A single leucine lay at the heart of this site on a protein-tyrosine-phosphatase from Aphidomorpha, with side chains from two helices of a 66-residue minibinder meeting over it. All the structures and binding effects described here were computed, and none was measured.

The target sequence: MASTAILLGRYSSRSADLPHDRRNNRVPVNGGSTIVLDRSDLFSVSPICPGLALCGALSIYTDKETVAALRPTCLINCAGELPDTPLPDTVHRYHKVPVADTPVTDLGPHMDTVTDLIHQEYISGGTTIIHCAAGVSRSAAFCIAYLIKYRGMTMNNAYRHIAKCRPCINPNTGFISQLIEFEEKYREE

The starting binder: MSKEEEIEKFIEEQKEFLRFLVNVERSPVPLTEKEEKVLDKFFEMTKELVEKRGVDYDKMLKEVLQ

The predicted pose of the binder on its target:
Amino acid sequence: MASTAILLGRYSSRSADLPHDRRNNRVPVNGGSTIVLDRSDLFSVSPICPGLALCGALSIYTDKETVAALRPTCLINCAGELPDTPLPDTVHRYHKVPVADTPVTDLGPHMDTVTDLIHQEYISGGTTIIHCAAGVSRSAAFCIAYLIKYRGMTMNNAYRHIAKCRPCINPNTGFISQLIEFEEKYREE
Amino acid sequence: MSKEEEIEKFIEEQKEFLRFLVNVERSPVPLTEKEEKVLDKFFEMTKELVEKRGVDYDKMLKEVLQ
Repeated sequence: MASTAILLGRYSSRSADLPHDRRNNRVPVNGGSTIVLDRSDLFSVSPICPGLALCGALSIYTDKETVAALRPTCLINCAGELPDTPLPDTVHRYHKVPVADTPVTDLGPHMDTVTDLIHQEYISGGTTIIHCAAGVSRSAAFCIAYLIKYRGMTMNNAYRHIAKCRPCINPNTGFISQLIEFEEKYREE
Repeated sequence: MSKEEEIEKFIEEQKEFLRFLVNVERSPVPLTEKEEKVLDKFFEMTKELVEKRGVDYDKMLKEVLQ
């Protein structure tokens, strides 16, 4: 069985046994990829407002300075493809809201629940980190919903605020449509 | 949804996440050792999740790398 590190051409010490490759062999991955990844998109946690921060899954373990400063008490994983998130030491409430990042994914059943969880943690004196895989679509959509429902923002102002905090956000078009409907529900009432 | 359809959806979801991890690994900006270890952790977590469902992780990863 070839390990992930062998298939990627990296050190084998990070993966299972490597019977088909040279042990301790280091091969830099230098392919013809045209994808340019911004480090702030991958490895940082973005505070959004008091009680709430947004990130991708990798950032929880790499941006230790921000996590330590936030002292999160709650973690919400909204990525259906991920396993349960190993928790930072301060986190004692964990919620998984497994949704896919597609325009046809229905967030409607989850918007009130997720935003209520964030708010209840905040008024109890805690801080929530919400994440998906990359922190650009699913978790960003829930952050927009929270600002609409509990911070009284319009959809546009919520989006602009979060984009200022985390420039990489790009909720898919289906989520944008659902957030507009969510805004109508709470601004007319 | 049939069990076959559930497994196919699961496989496509895991391939999507693997594509994300591979794109991060192939970043033009070199990763730090800590960042690589976190990536390795997520690759291993995905492997465990996939294999618990009886899916061949190595085949899945090879398809993503193509």

That leucine was the target's Leu58, part of a hydrophobic surface that included Leu42, Phe43 and Tyr61. The binder's first two helices covered this surface and made salt bridges to the target's Arg10 and Arg39, while its third helix rested on the target's Leu7.

The first variant carried F42Y, in the binder's second helix, and predicted binding was improved. Phe42 had lain against the target's Ala57, Leu58 and Tyr61. Tyrosine kept the ring against Ala57 and Leu58, traded Tyr61 for Pro83, and hydrogen-bonded to the backbone of Ala57. The new hydroxyl probably helped by anchoring a ring that already fitted. The mutation was carried forward.

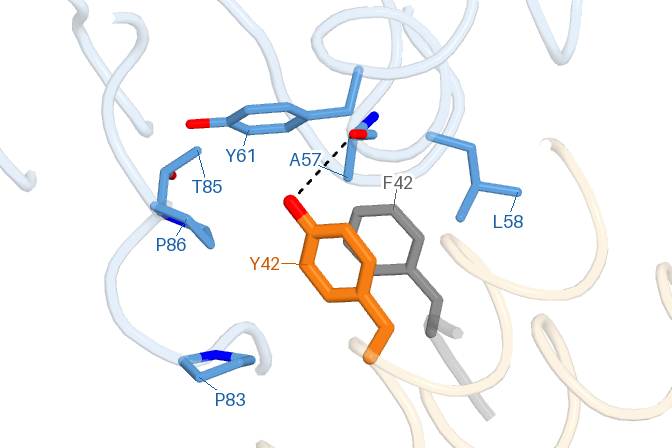
F42Y beside the target's Ala57, Leu58, Tyr61 and Pro83, with the old side chain gray, the new one orange and target residues blue. In every panel, a dashed line is a polar contact in that particular model; only those that persist from model to model count as bonds in the text.

Q14Y, F17R, E25Q and E35M together were predicted to bind far worse. In the binder, Gln14 had hydrogen-bonded to the backbone of the target's Glu81, Phe17 had covered Glu81 and Leu82, and Glu25 and Glu35 had paired with Arg10 and Arg39. The variant could not be placed reliably on the target, so no single loss could be blamed.

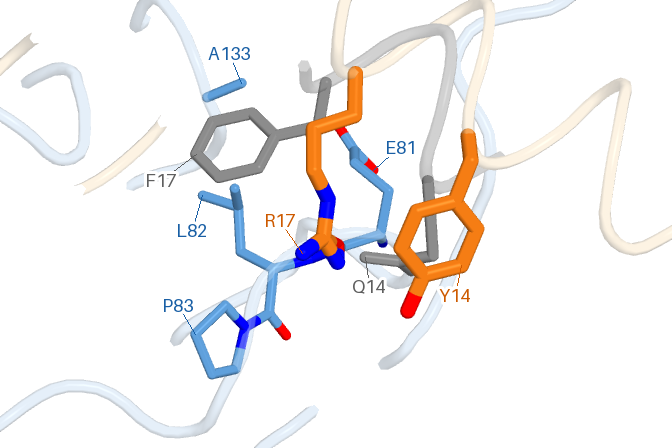
F17R and Q14Y near the target's Glu81, Leu82, Pro83 and Ala133.

With F17W, F20V, V24I and V29A, predicted affinity was much lower. The binder's Trp17 kept the old ring's neighbours and added the target's Ala133. Val20, however, no longer reached the target's Leu42, Leu58 or Ala134, and Ile24 also lost Leu58. Ala29 met the target's Arg39 through a backbone hydrogen bond. Thinner coverage of the hydrophobic centre was a plausible cause, though the mutations were not separated.

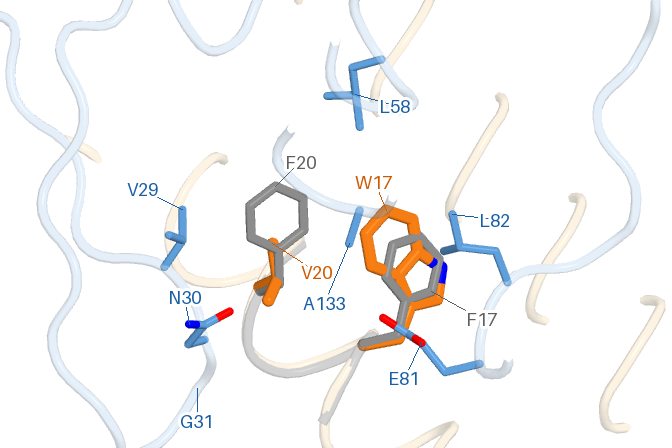
F20V and F17W with the target's Val29, Leu58, Glu81, Leu82 and Ala133.

Combining E16A, V24Y, L39Y and K47A greatly reduced predicted binding, and no dependable bound structure emerged. The binder's Val24 and Leu39 had both touched the target's Leu58, so tyrosines there may have crowded the centre. Alanine also removed the side chain with which Glu16 had hydrogen-bonded to the backbone of the target's Gly31, whereas Lys47 had only grazed the target.

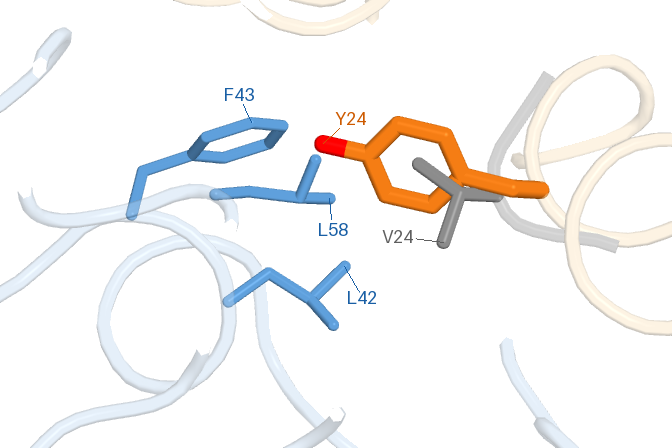
V24Y laid onto the earlier design's pose, beside the target's Leu42, Phe43 and Leu58.

E25K, in the first helix, left predicted binding essentially unchanged. Glu25 had touched the target's Leu8 and formed a salt bridge with Arg10, while lysine found no lasting partner. The binder's Glu36 and Asp40 let go of Arg10 too. These charge pairs apparently added little, as is common where water competes for them. Glu25 stayed.

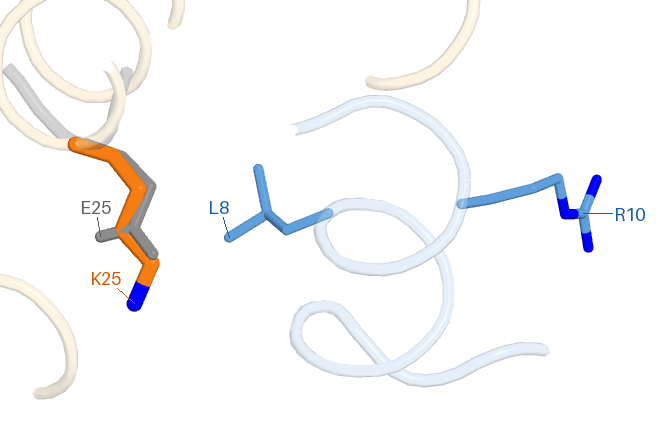
E25K near the target's Leu8 and Arg10.

P28L, in the loop between the binder's first two helices, was predicted to stabilize the complex substantially. Proline had touched only the target's Asn24. Leucine reached Asn25, Val27, Arg39 and Phe43, and the binder's neighbouring Ser27 gained a backbone hydrogen bond to Asn24. The longer side chain probably extended the buried hydrophobic surface, and removing proline may also have let the loop settle differently. This became the best design so far.

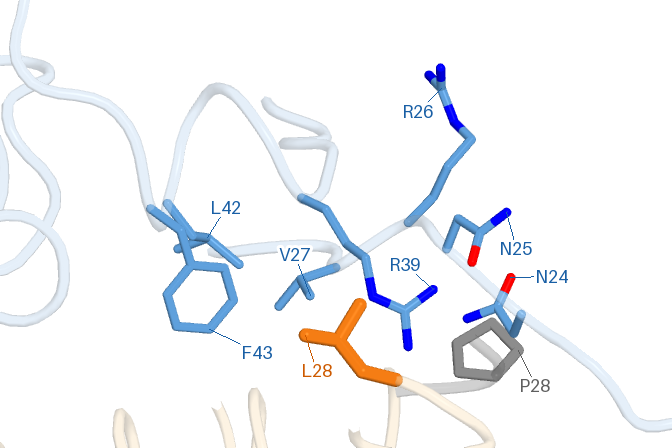
P28L among the target's Asn24, Asn25, Val27, Arg39 and Phe43, with the old binder laid onto the new pose.

The variant with E13K, E16Q, L31M and Y57I was predicted to bind much worse. The binder's Glu13 and Glu16 had been close to the target's Glu81, Leu31 had brushed Arg39, and Tyr57 had hydrogen-bonded to Thr4. Removing negative charge near Glu81 might have eased repulsion, but the variant had no trustworthy placement, and the cause remained unclear.

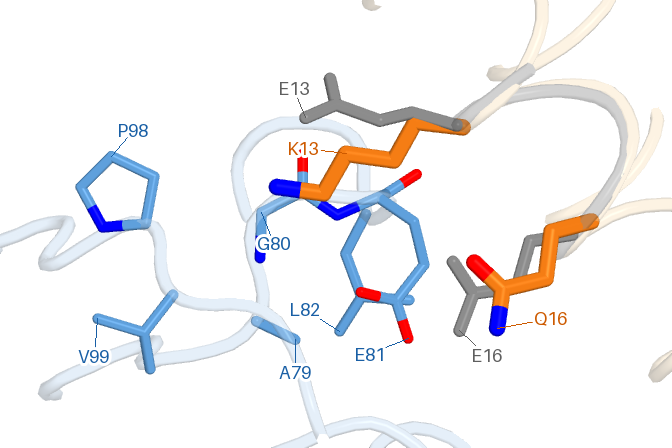
E16Q and E13K laid onto the earlier design's pose, near the target's Gly80, Glu81 and Leu82.

K41L made no appreciable difference to predicted affinity. Lysine, in the binder's second helix, had leaned on the target's Pro86, and leucine touched Tyr61 instead. One contact seemed simply to replace another, and the mutation was not adopted on its own.

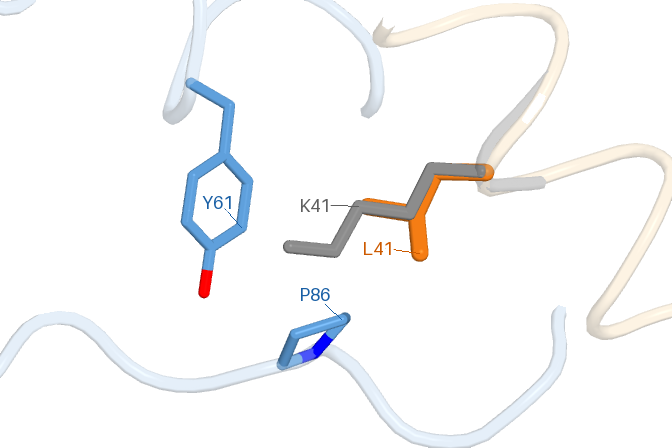
K41L beside the target's Tyr61 and Pro86.

F20M, in the first helix, was predicted to destabilize the complex severely. Phenylalanine had spanned the target's Leu42, Leu58, Ala133 and Ala134. Methionine touched Leu58 and Tyr61, leaving both alanines, and the binder's Phe17 lost the target's Pro83. In these surroundings, the flexible chain apparently could not stand in for the broad ring.

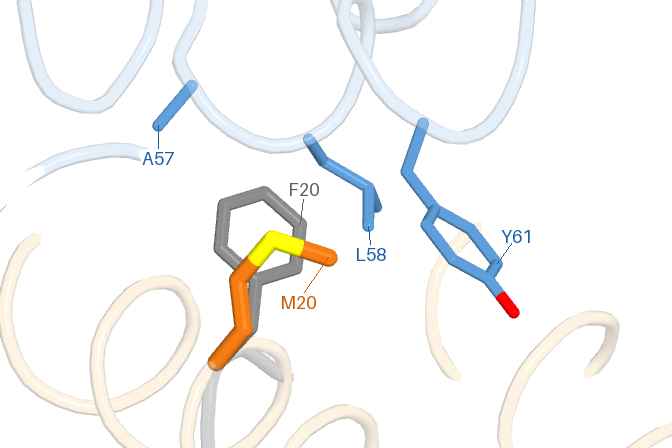
F20M near the target's Ala57, Leu58 and Tyr61, with the old binder laid onto the new pose.

When F20M came together with S27N, V38A and K41L, predicted binding was improved. This time the binder's Met20 lay against the target's Ala133 and Ala134, and Leu41 touched both Tyr61 and Pro86. Asn27 only skimmed the target's loop from Asn24 to Pro28, and Ala38 largely withdrew from Leu58 and Thr62. Meanwhile, the binder's Val24 gained the target's Phe43, and Tyr42 gained Tyr61.

Neither F20M nor K41L had helped alone, so the benefit seemed to depend on their company. Perhaps the smaller residue at 38 let the helices settle differently, but no variant isolated that effect. All four mutations were kept.

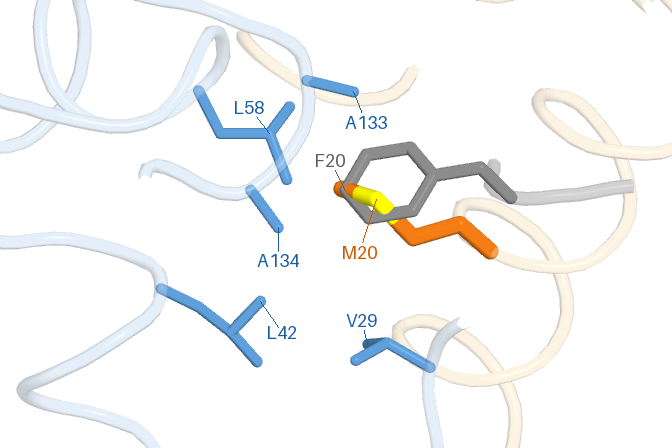
F20M with the target's Val29, Leu42, Leu58, Ala133 and Ala134.

Predicted affinity was far lower with L39F, L41M, Y42E and K47R, all in the second helix. The binder adopted a different pose. Its Glu42 paired with the target's Arg23, far from the tyrosine's old partners Ala57, Tyr61 and Pro83, and Met41 moved to Leu18 and Arg22. Phe39 still touched the target's Leu58, while Arg47 made only faint contact. Putting a charge in place of a well-seated ring may have driven the move, though the other mutations could have contributed.

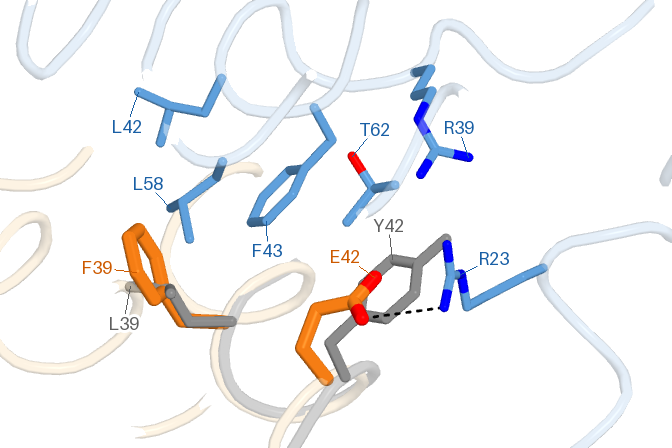
Y42E and L39F with the target's Arg23, Leu42, Phe43 and Leu58, with the old binder laid onto the new pose.

F17Y reduced predicted binding. Tyrosine touched the same target residues as phenylalanine, Glu81, Leu82 and Ala133, while the binder's Val24 lost the target's Leu58 and Tyr42 lost Pro83. Unlike the hydroxyl added at position 42, this one showed no hydrogen bond and may have been costly to bury, though the contacts did not settle the matter. Phe17 remained.

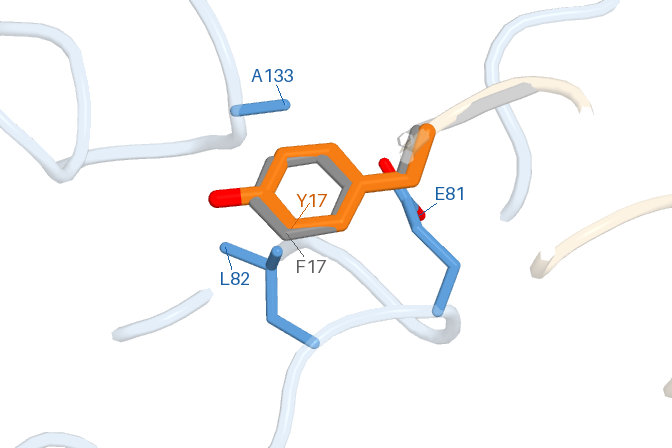
F17Y against the target's Glu81, Leu82 and Ala133.

After E13Q, predicted affinity was about the same. Both side chains sat in the binder's first helix at the fringe of the interface, scarcely reaching the target's Glu81 and Ala100. The charge there seemed to matter little, and the best design so far stood.

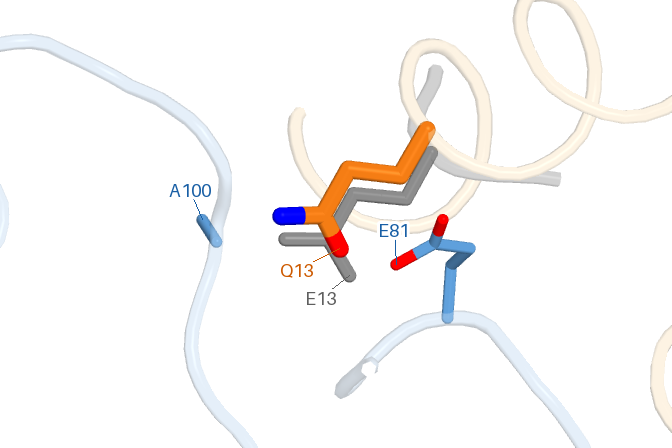
E13Q near the target's Glu81 and Ala100.

P30A, in the binder's loop, was predicted to bind about equally well and was not retained. Proline and alanine both hydrogen-bonded to the target's Arg39 through their backbone, which probably explained why the side chain could change.

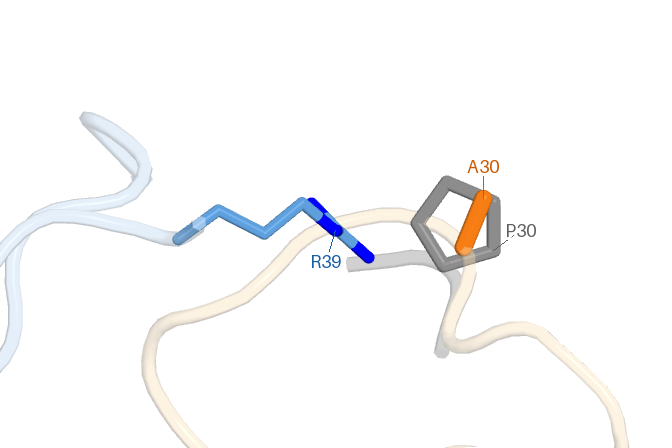
P30A beside the target's Arg39.

E25W also left predicted binding much as it was. Tryptophan kept the contact with the target's Leu8, reached Ser12 and Arg14, and made a backbone hydrogen bond to Arg14. The salt bridges from the binder's Glu25, Glu36 and Asp40 to the target's Arg10 disappeared. As with lysine, this position appeared tolerant, and the added contacts brought no net gain.

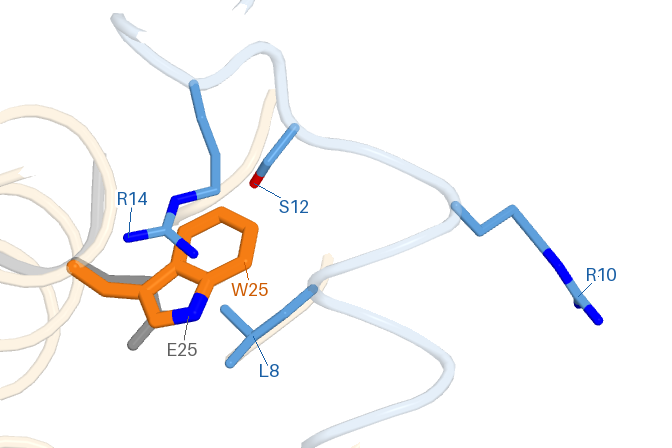
E25W with the target's Leu8, Arg10, Ser12 and Arg14.

The best design overall carried F20M, S27N, P28L, V38A, K41L and F42Y. It was predicted to bind far better than the starting binder, with a confidently modelled interface.

The final sequence: MSKEEEIEKFIEEQKEFLRMLVNVERNLVPLTEKEEKALDLYFEMTKELVEKRGVDYDKMLKEVLQ

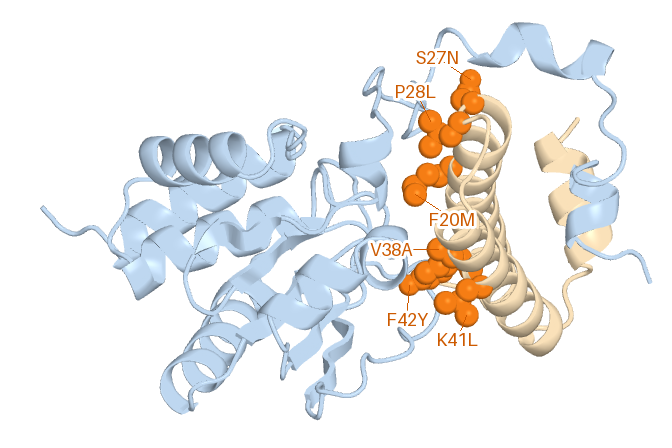
The final complex, with the target pale blue, the binder pale orange and side chains that differ from the start as orange spheres.

For this target, the predictions favored a continuous hydrophobic face over Leu42, Phe43, Leu58 and Tyr61. On the binder, the clearest preferences were leucine at 28, reaching the target's Val27 and Phe43, tyrosine at 42 beside Ala57, and phenylalanine over tyrosine at 17. Position 20 favored a sizeable nonpolar side chain reaching the target's Ala133 and Ala134, with methionine succeeding only in the variant that also had Asn27, Ala38 and Leu41.

The predictions argued against combinations that enlarged the binder's Val24 and Leu39, shrank position 20 to valine, or put a charge at 17 or 42, although none of these changes was tested alone. Binder positions 13, 25 and 30 accepted the substitutions tried singly, and the salt bridges to the target's Arg10 appeared dispensable. Close nonpolar fit, supported by a well-placed hydrogen bond, seemed to count for more in the modelled complexes than charge pairs at the rim.